# Mutating a minibinder against a HicB family antitoxin

The starting design was a helical minibinder of 64 residues, and the modelling could not place it reliably on its target, the HicB family antitoxin of a toxin-antitoxin system from Gammaproteobacteria. Every structure here, and every gain, loss or lack of effect, was computed rather than measured.

Target sequence: MNESKFKTYMAAAEAVGGDYATGYHRGLRRHYHGEQFGTEAEHQQWLGLDGHRQDMGDGYRDGFEGRPPRGFHGNLGNLHAQGELPADTQMQIRLNSQLKAKFVKQAQREGMKLSAWVLKNLDAACD

Starting binder sequence: SPFETEEDVISNYKDAIISYEIYLEKNGLPVDPDANNIDAFLEYVKQFFTPEEYEVIKEYVESQ

Computed backbone of the complex, before any changes:
């Protein structure tokens, strides 16, 4: 993540506000700065937030994974802000099985389904 | 330190308040706004900041 994208996501999360923004900002800082930001003990506390702190936990998890904040409308996202981004079409790609296995392993490391991981990375490449 | 500005330091201090509240809750300790245990809190936050950053936090807290 570059500095421009970092600042953009920080500001977008502020627009969401509340406990979500609080969690998101801290998660994104640890994503951007790495393990030098905060402690592992704090990281585990924030990752586990639920119940009455659910929104804060959701924000932290989104931020730590470097995901766009909820309701994010970037330059490309502004063209999509007028409508939903439903899965109303499909794309089939033939690829080598070893390369597919590599993608599956990476998606698992990131705690994502393969389809979600692929869409996230292809979308990021266009921006 | 990963903090580039005093604004970043102060922002992380505000997050450290939340981390302290979570710590108190997990240990069954009171999370009482009127029980201002500032010394215990400042001792808790020292572990997360460099001495220079900690001085910024002390000045900020004292200005409130």
């Amino acid at each position: 993540m570059n500095e421009s994208k970092f600042k953009t996501y920080m500001a977008a999360a502020e627009a969401v506000g509340g406990d979500y923004a609080t969690g998101y900002h801290r998660g994104l800082r640890r994503h951007y700065h790495g393990e030098q930001f905060g402690t592992e003990a704090e990281h585990q506390q924030w990752l586990g937030l639920d119940g009455h702190r659910q929104d804060m936990g959701d924000g932290y998890r989104d931020g730590f994974e470097g995901r766009p904040p909820r309701g994010f409308h970037g330059n490309l996202g502004n063209l999509h802000a007028q409508g939903e981004l439903p899965a109303d079409t499909q794309m089939q790609i033939r690829l080598n099985s070893q390369l597919k296995a590599k993608f599956v392993k990476q998606a698992q490391r990131e705690g994502m389904k393969l389809s979600a991981w692929v869409l996230k990375n292809l979308d990021a490449a266009c921006d | 330190s990963p903090f580039e500005t005093e604004e970043d330091v102060i922002s992380n201090y505000k997050d450290a308040i939340i981390s302290y509240e979570i710590y108190l809750e997990k240990n069954g300790l009171p999370v009482d706004p009127d029980a201002n245990n500032i010394d215990a809190f400042l001792e808790y936050v020292k572990q997360f900041f460099t001495p220079e950053e900690y001085e910024v936090i002390k000045e900020y807290v004292e200005s409130q």

Each round mutated the working design, meaning the best binder so far, and was judged against it.

## Round 1: P2->Y + I22->W

Binder P2 lay in the N-terminal loop and I22 in helix 1, neither with a known partner on the target. For binding, the two aromatic replacements were predicted to be detrimental. The mutant could not be placed reliably either, so contacts offered no explanation. The starting design was retained.

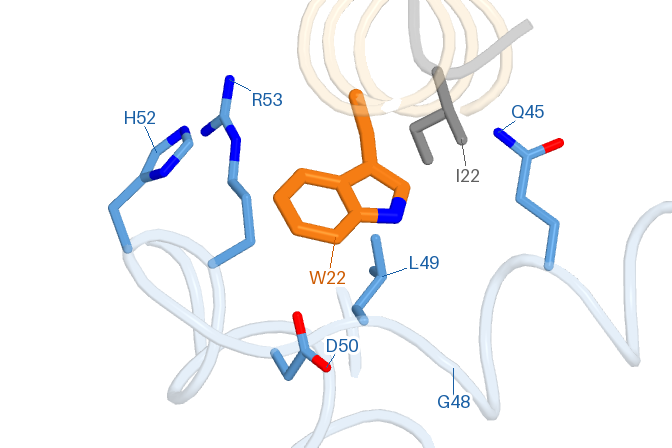
I22->W near target Q45, L49, H52 and R53, with the old side chain gray, the new one orange and target residues blue. Throughout, dashed lines are the polar contacts of just the one model drawn; the discussion ignores those that don't recur across predictions.

## Round 2: D15->F + E25->D

This round replaced one acid on binder helix 1 with an aromatic ring and shortened another; their original contacts were unknown. The thing to know about the pair is that it weakened the modelled interaction. The binder's position remained uncertain, leaving the cause open, and both mutations were dropped.

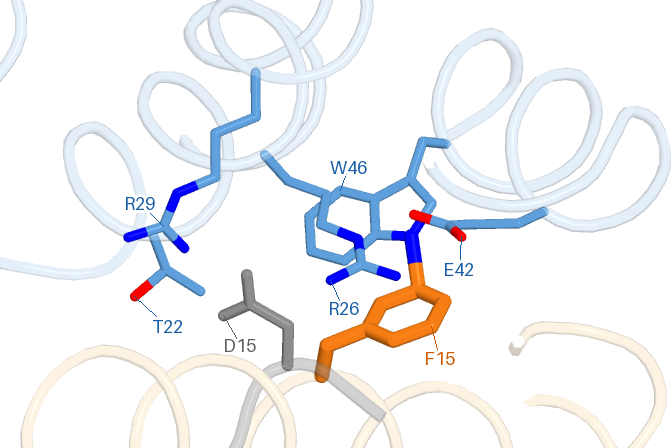
D15->F with target T22, R26, R29, E42 and W46.

## Round 3: F48->M

A change was made in binder helix 2: F48, with no assignable contacts, became methionine. The predicted outcome for binding was a large improvement.

The binder now took up a well-defined position. M48 hydrogen-bonded to target T39, backbone to backbone, and rested against target A41 and E42. A flexible, unbranched side chain may have fitted the start of this target helix better than a rigid ring, letting the main chains approach. The mutant became the working design.

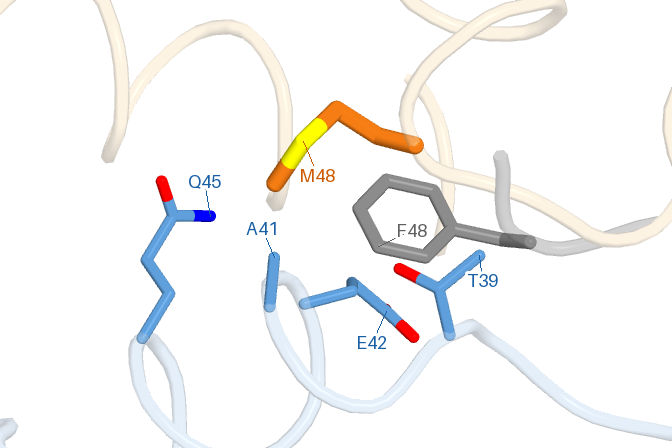
F48->M, with the old binder laid onto the new pose, beside target T39, A41, E42 and Q45.

## Round 4: S19->T

Binder S19, in helix 1, hydrogen-bonded to target Q45 through both backbone and side chain. For predicted binding, threonine here was detrimental.

T19 kept only the backbone bond, and binder T50 lost its hydrogen bond to the backbone of target Q36. Threonine retains the hydroxyl, but its extra methyl restricts its orientation in a helix and may have turned it away from its partner. Serine stayed.

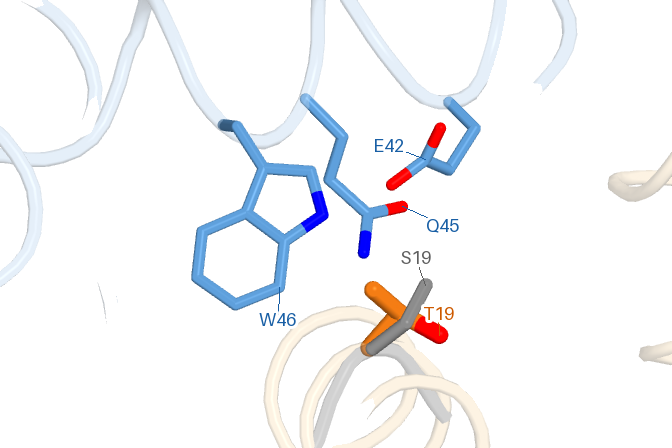
S19->T with target E42, Q45 and W46.

## Round 5: D8->L + M48->G

Binder D8, in helix 1, only grazed target R29, while M48 engaged target T39, A41 and E42. The main finding was that these mutations greatly weakened the computed interaction.

L8 still grazed target R29. G48 kept a hydrogen bond to target T39 but lost the backbone-to-backbone pairing and the packing against A41 and E42. Elsewhere, binder S11 gained a hydrogen bond to target R29, and binder E25 lost its bond to target H52. Removing the methionine side chain and loosening the helix with glycine seemed the likelier cause, though the pair was not separated. Neither was kept.

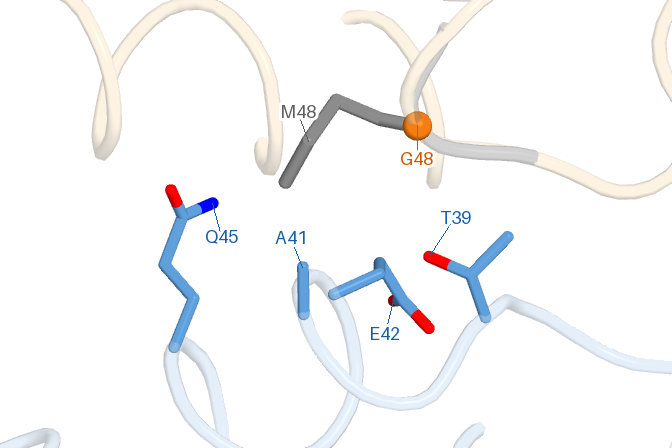
M48->G with target T39, A41, E42 and Q45.

## Round 6: N36->E

Binder N36, a loop residue with no lasting target contact, was changed to glutamate. The outcome was essentially no change in predicted binding. E36 found no partner either, so the added charge was probably too distant to matter. The working design kept N36.

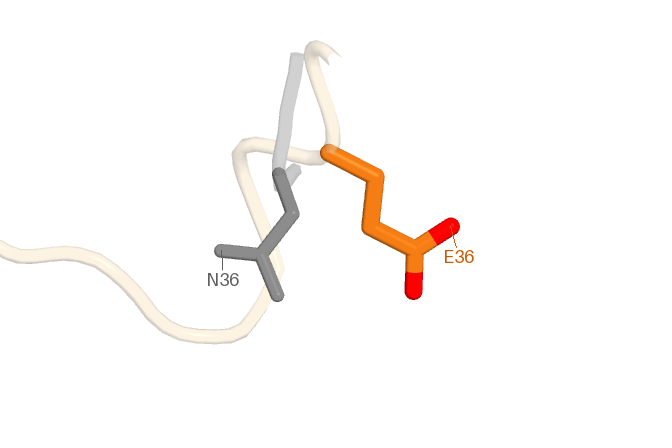
N36->E, with no target residue near enough to draw.

## Round 7: I18->T + F49->E

Binder I18, in helix 1, lay against target W46 and M56, and F49, in the loop after helix 2, lay against target R26 and E42. For binding to the target, the pair was predicted to be beneficial.

T18 kept the same neighbours. E49 formed a salt bridge with target R26 while still touching the like-charged target E42. Binder S19 gained packing against target W46 but lost its backbone bond to Q45, and binder I22 also came away from target Q45. Smaller or more polar side chains may have let the binder settle better on this partly charged surface, but neither mutation could be credited alone. Both entered the working design, joining M48.

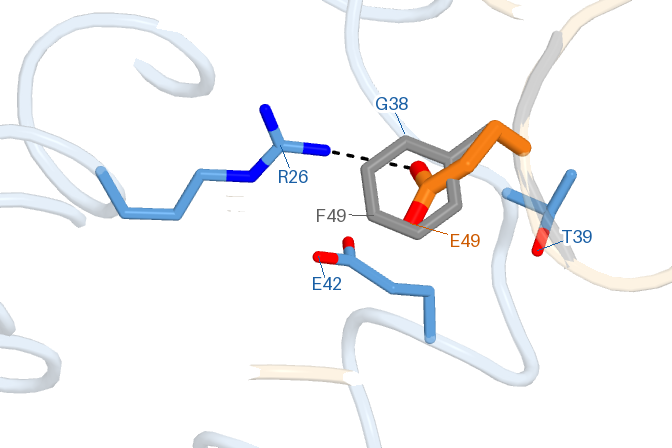
F49->E with target R26, G38, T39 and E42.

## Round 8: N37->D + E49->M

Binder N37 sat in a loop without a regular partner, while E49 paired with target R26 next to target E42. Taken together, the mutations left the modelled interaction about where it was.

D37 stayed out of contact, and M49 merely brushed target R26, G38, T39 and E42. Binder S19 gained a hydrogen bond and packing with target E42, and binder I22 returned to target Q45. These contacts, with relief of the like-charge repulsion, may have offset the lost salt bridge. The working design was unchanged.

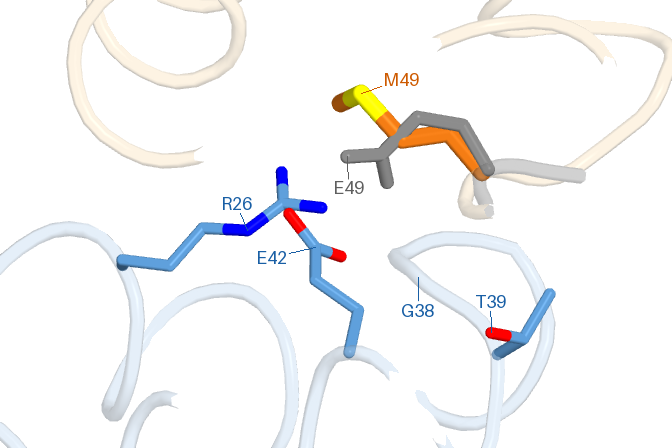
E49->M with target R26, G38, T39 and E42.

## Round 9: D15->R + Y44->T

Two changes were made to the binder: at D15 in helix 1, which formed salt bridges with target R26 and R29, and at Y44 in helix 2, which hydrogen-bonded to target Q45. The outcome was a decline in predicted binding.

R15 reached target E42 for a salt bridge and lay against target R26 and W46, placing positive charge beside positive charge. The shorter T44 lost touch with the target. Binder S19 traded packing on target W46 for hydrogen bonds to it and to E42, while binder N12 and E25 lost their bonds to target R26 and H52, respectively. Charge reversal and loss of the tyrosine's reach could each have contributed. Both mutations were discarded.

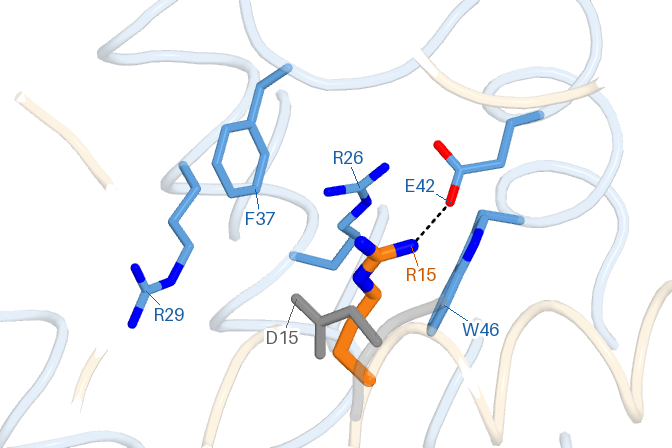
D15->R with target R26, R29, F37, E42 and W46.

## Round 10: Y20->W + E49->M

Binder Y20, in helix 1, had no persistent target contact, and E49 held its salt bridge to target R26. For computed binding, the pair was neutral.

W20 remained uninvolved, and M49 again made only glancing contacts. Binder S19 again engaged target E42, and binder T50 settled against target Q36. As in round 8, small gains nearby may have balanced the missing bridge. Neither mutation was carried forward.

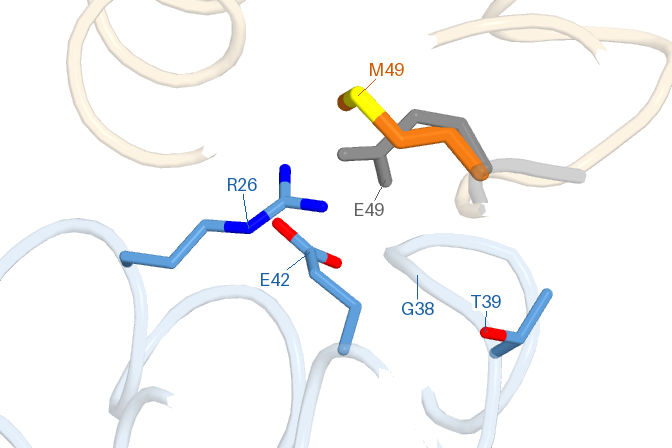
E49->M beside target R26, G38, T39 and E42.

## Round 11: E4->D

Binder E4, in the N-terminal loop, did not consistently touch the target. The point to note is that shortening it left the predicted interaction alone. D4 kept the charge and likewise had no partner, which probably explained the result. E4 was retained.

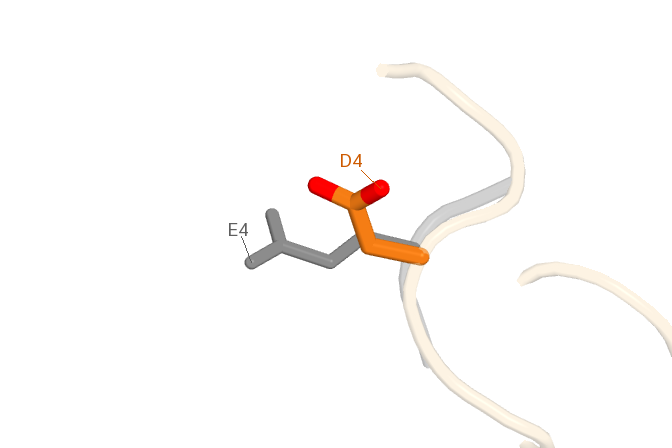
E4->D, with no target residue close enough to show.

## Round 12: N12->L

Binder N12, which hydrogen-bonded to target R26 from helix 1, was changed to leucine. The modelled outcome for binding was no appreciable change.

L12 lightly touched target R26 and F37, and binder D15 lost its salt bridge to R26. The contacts did not explain why these losses cost so little, although individual polar bonds at a surface often gain little over bonds to water. N12 stayed.

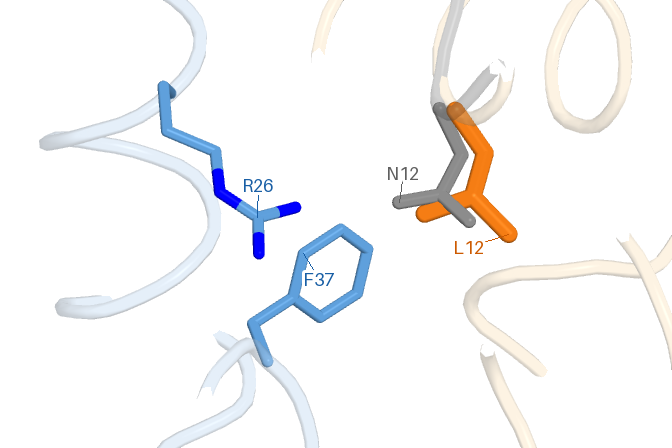
N12->L with target R26 and F37.

## Round 13: E49->M

Binder E49, attracted to target R26 but close to the acidic target E42, was now mutated by itself. For binding, methionine was predicted to be neutral.

M49 skimmed target R26, G38, T39 and E42, while binder S19 engaged target E42 and binder I22 met target Q45. The salt bridge therefore looked replaceable, suggesting that the gain in round 7 owed more to removing the phenylalanine, to T18, or to both. The working design kept E49.

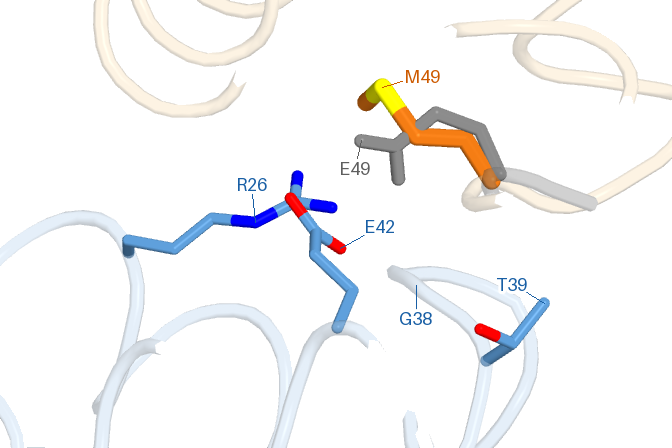
E49->M among target R26, G38, T39 and E42.

## Round 14: N37->D

Binder loop residue N37 had no stable partner on the target. The thing to know about aspartate here is that it left the computed interaction much the same. D37 also stayed clear of the target, consistent with round 8 and with a loop lying outside the interface. It was not adopted.

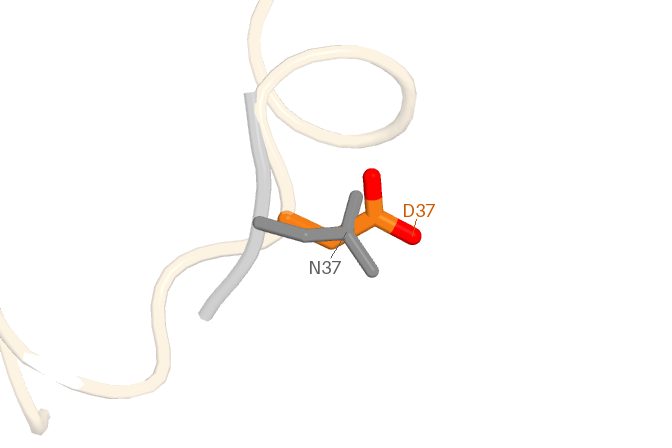
N37->D, with no target residue within drawing distance.

## Round 15: F3->K + K26->R

The binder was changed at F3, which rested against target F37 from the N-terminal loop, and at K26, which grazed target Q44 and Q45 from helix 1. The predicted outcome for binding was a large decline.

K3 made no lasting contact, and neighbouring P2 came off target H33 and F37. Binder N12 switched its hydrogen bond from target R26 to R29, and binder I22 gained contact with target Q45. The new arginine grazed the same glutamines as the lysine had. Loss of the nonpolar packing around target F37 was the more plausible cause, although F3->K was not tested alone. Both mutations were dropped.

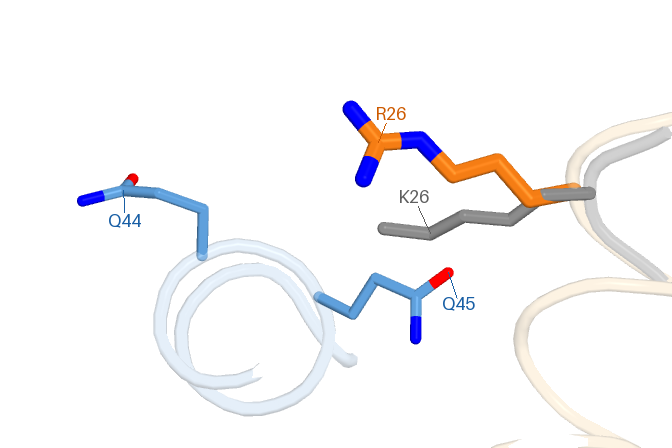
K26->R with target Q44 and Q45.

## Round 16: D8->A + S11->A

In helix 1 of the working design, D8 had no regular target contact and S11 only brushed target R29. For modelled binding, the two alanines were neutral.

A8 stayed out of contact and A11 still brushed target R29, so neither polar group appeared necessary. This tolerance at position 8 also supported, without proving, the suspicion that M48->G drove the loss in round 5. The working design stood.

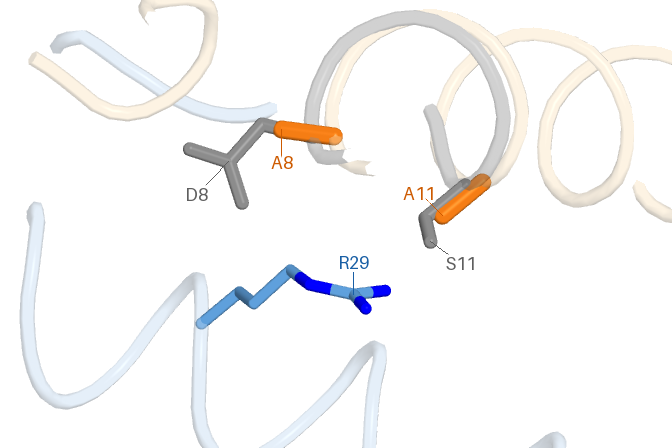
D8->A + S11->A with target R29.

## Round 17: K26->S

Binder K26 made only light contact with target Q44 and Q45. The finding was that serine left the predicted interaction essentially alone.

S26 no longer reached the target, and binder M48 lost its packing against target E42 without evident cost. Position 26 thus looked peripheral, pointing further toward F3->K as the cause in round 15. K26 was retained.

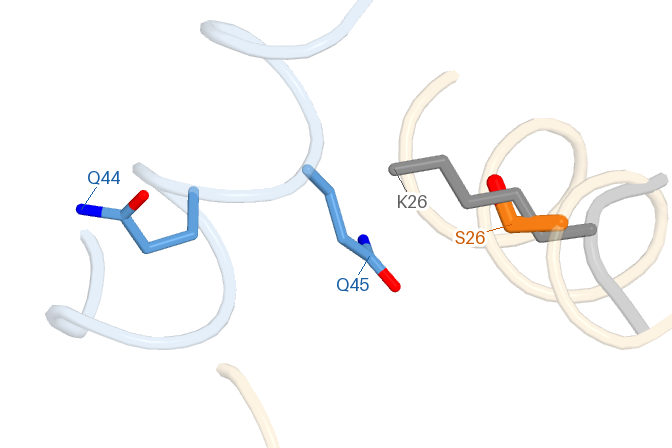
K26->S with target Q44 and Q45.

## The resulting design

The best design overall was the working design from round 7, carrying I18->T + F48->M + F49->E. It was predicted to bind far better than the start, with a confidently modelled interface.

Final binder sequence: SPFETEEDVISNYKDAITSYEIYLEKNGLPVDPDANNIDAFLEYVKQMETPEEYEVIKEYVESQ

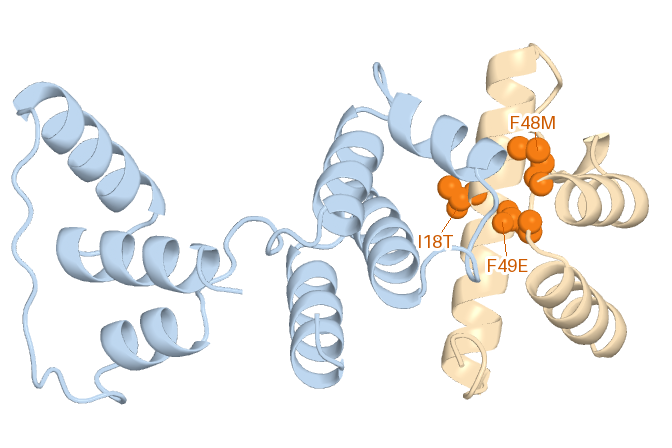
The whole final complex, with the target pale blue, the binder pale orange and the side chains that differ from the start as orange spheres.

## What this target wants from a binder

The predictions most clearly favored methionine at binder position 48, packed against target A41 and E42 with its backbone bonded to target T39. Phenylalanine was far poorer there, as was a pair of mutations that included glycine. They also appeared to favor nonpolar residues at the binder's N-terminus, with P2 against target H33 and F37 and an aromatic F3 against F37.

Along binder helix 1, the favored pattern was an acid at 15 facing target R26 and R29, threonine at 18 against target W46 and M56, and a small serine at 19 bonding to target Q45. The final model also placed hydrophobic I22 against target W46, L49 and R53, and acidic E21 and E25 beside target R53, with E25 bonding to target H52. Binder Y44 reached target Q45, and binder E53 paired with target R26. Of these positions, only 19 was tested alone. At binder position 49, glutamate and methionine served about equally.

The predictions disfavored threonine at 19 and the combinations that put positive charge at 3 or 15, the latter alongside a shortened residue 44. Substitutions at binder positions 4, 11, 12, 20, 36 and 37, alanine at 8 and serine at 26 made little computed difference, so these looked like places with room for variation.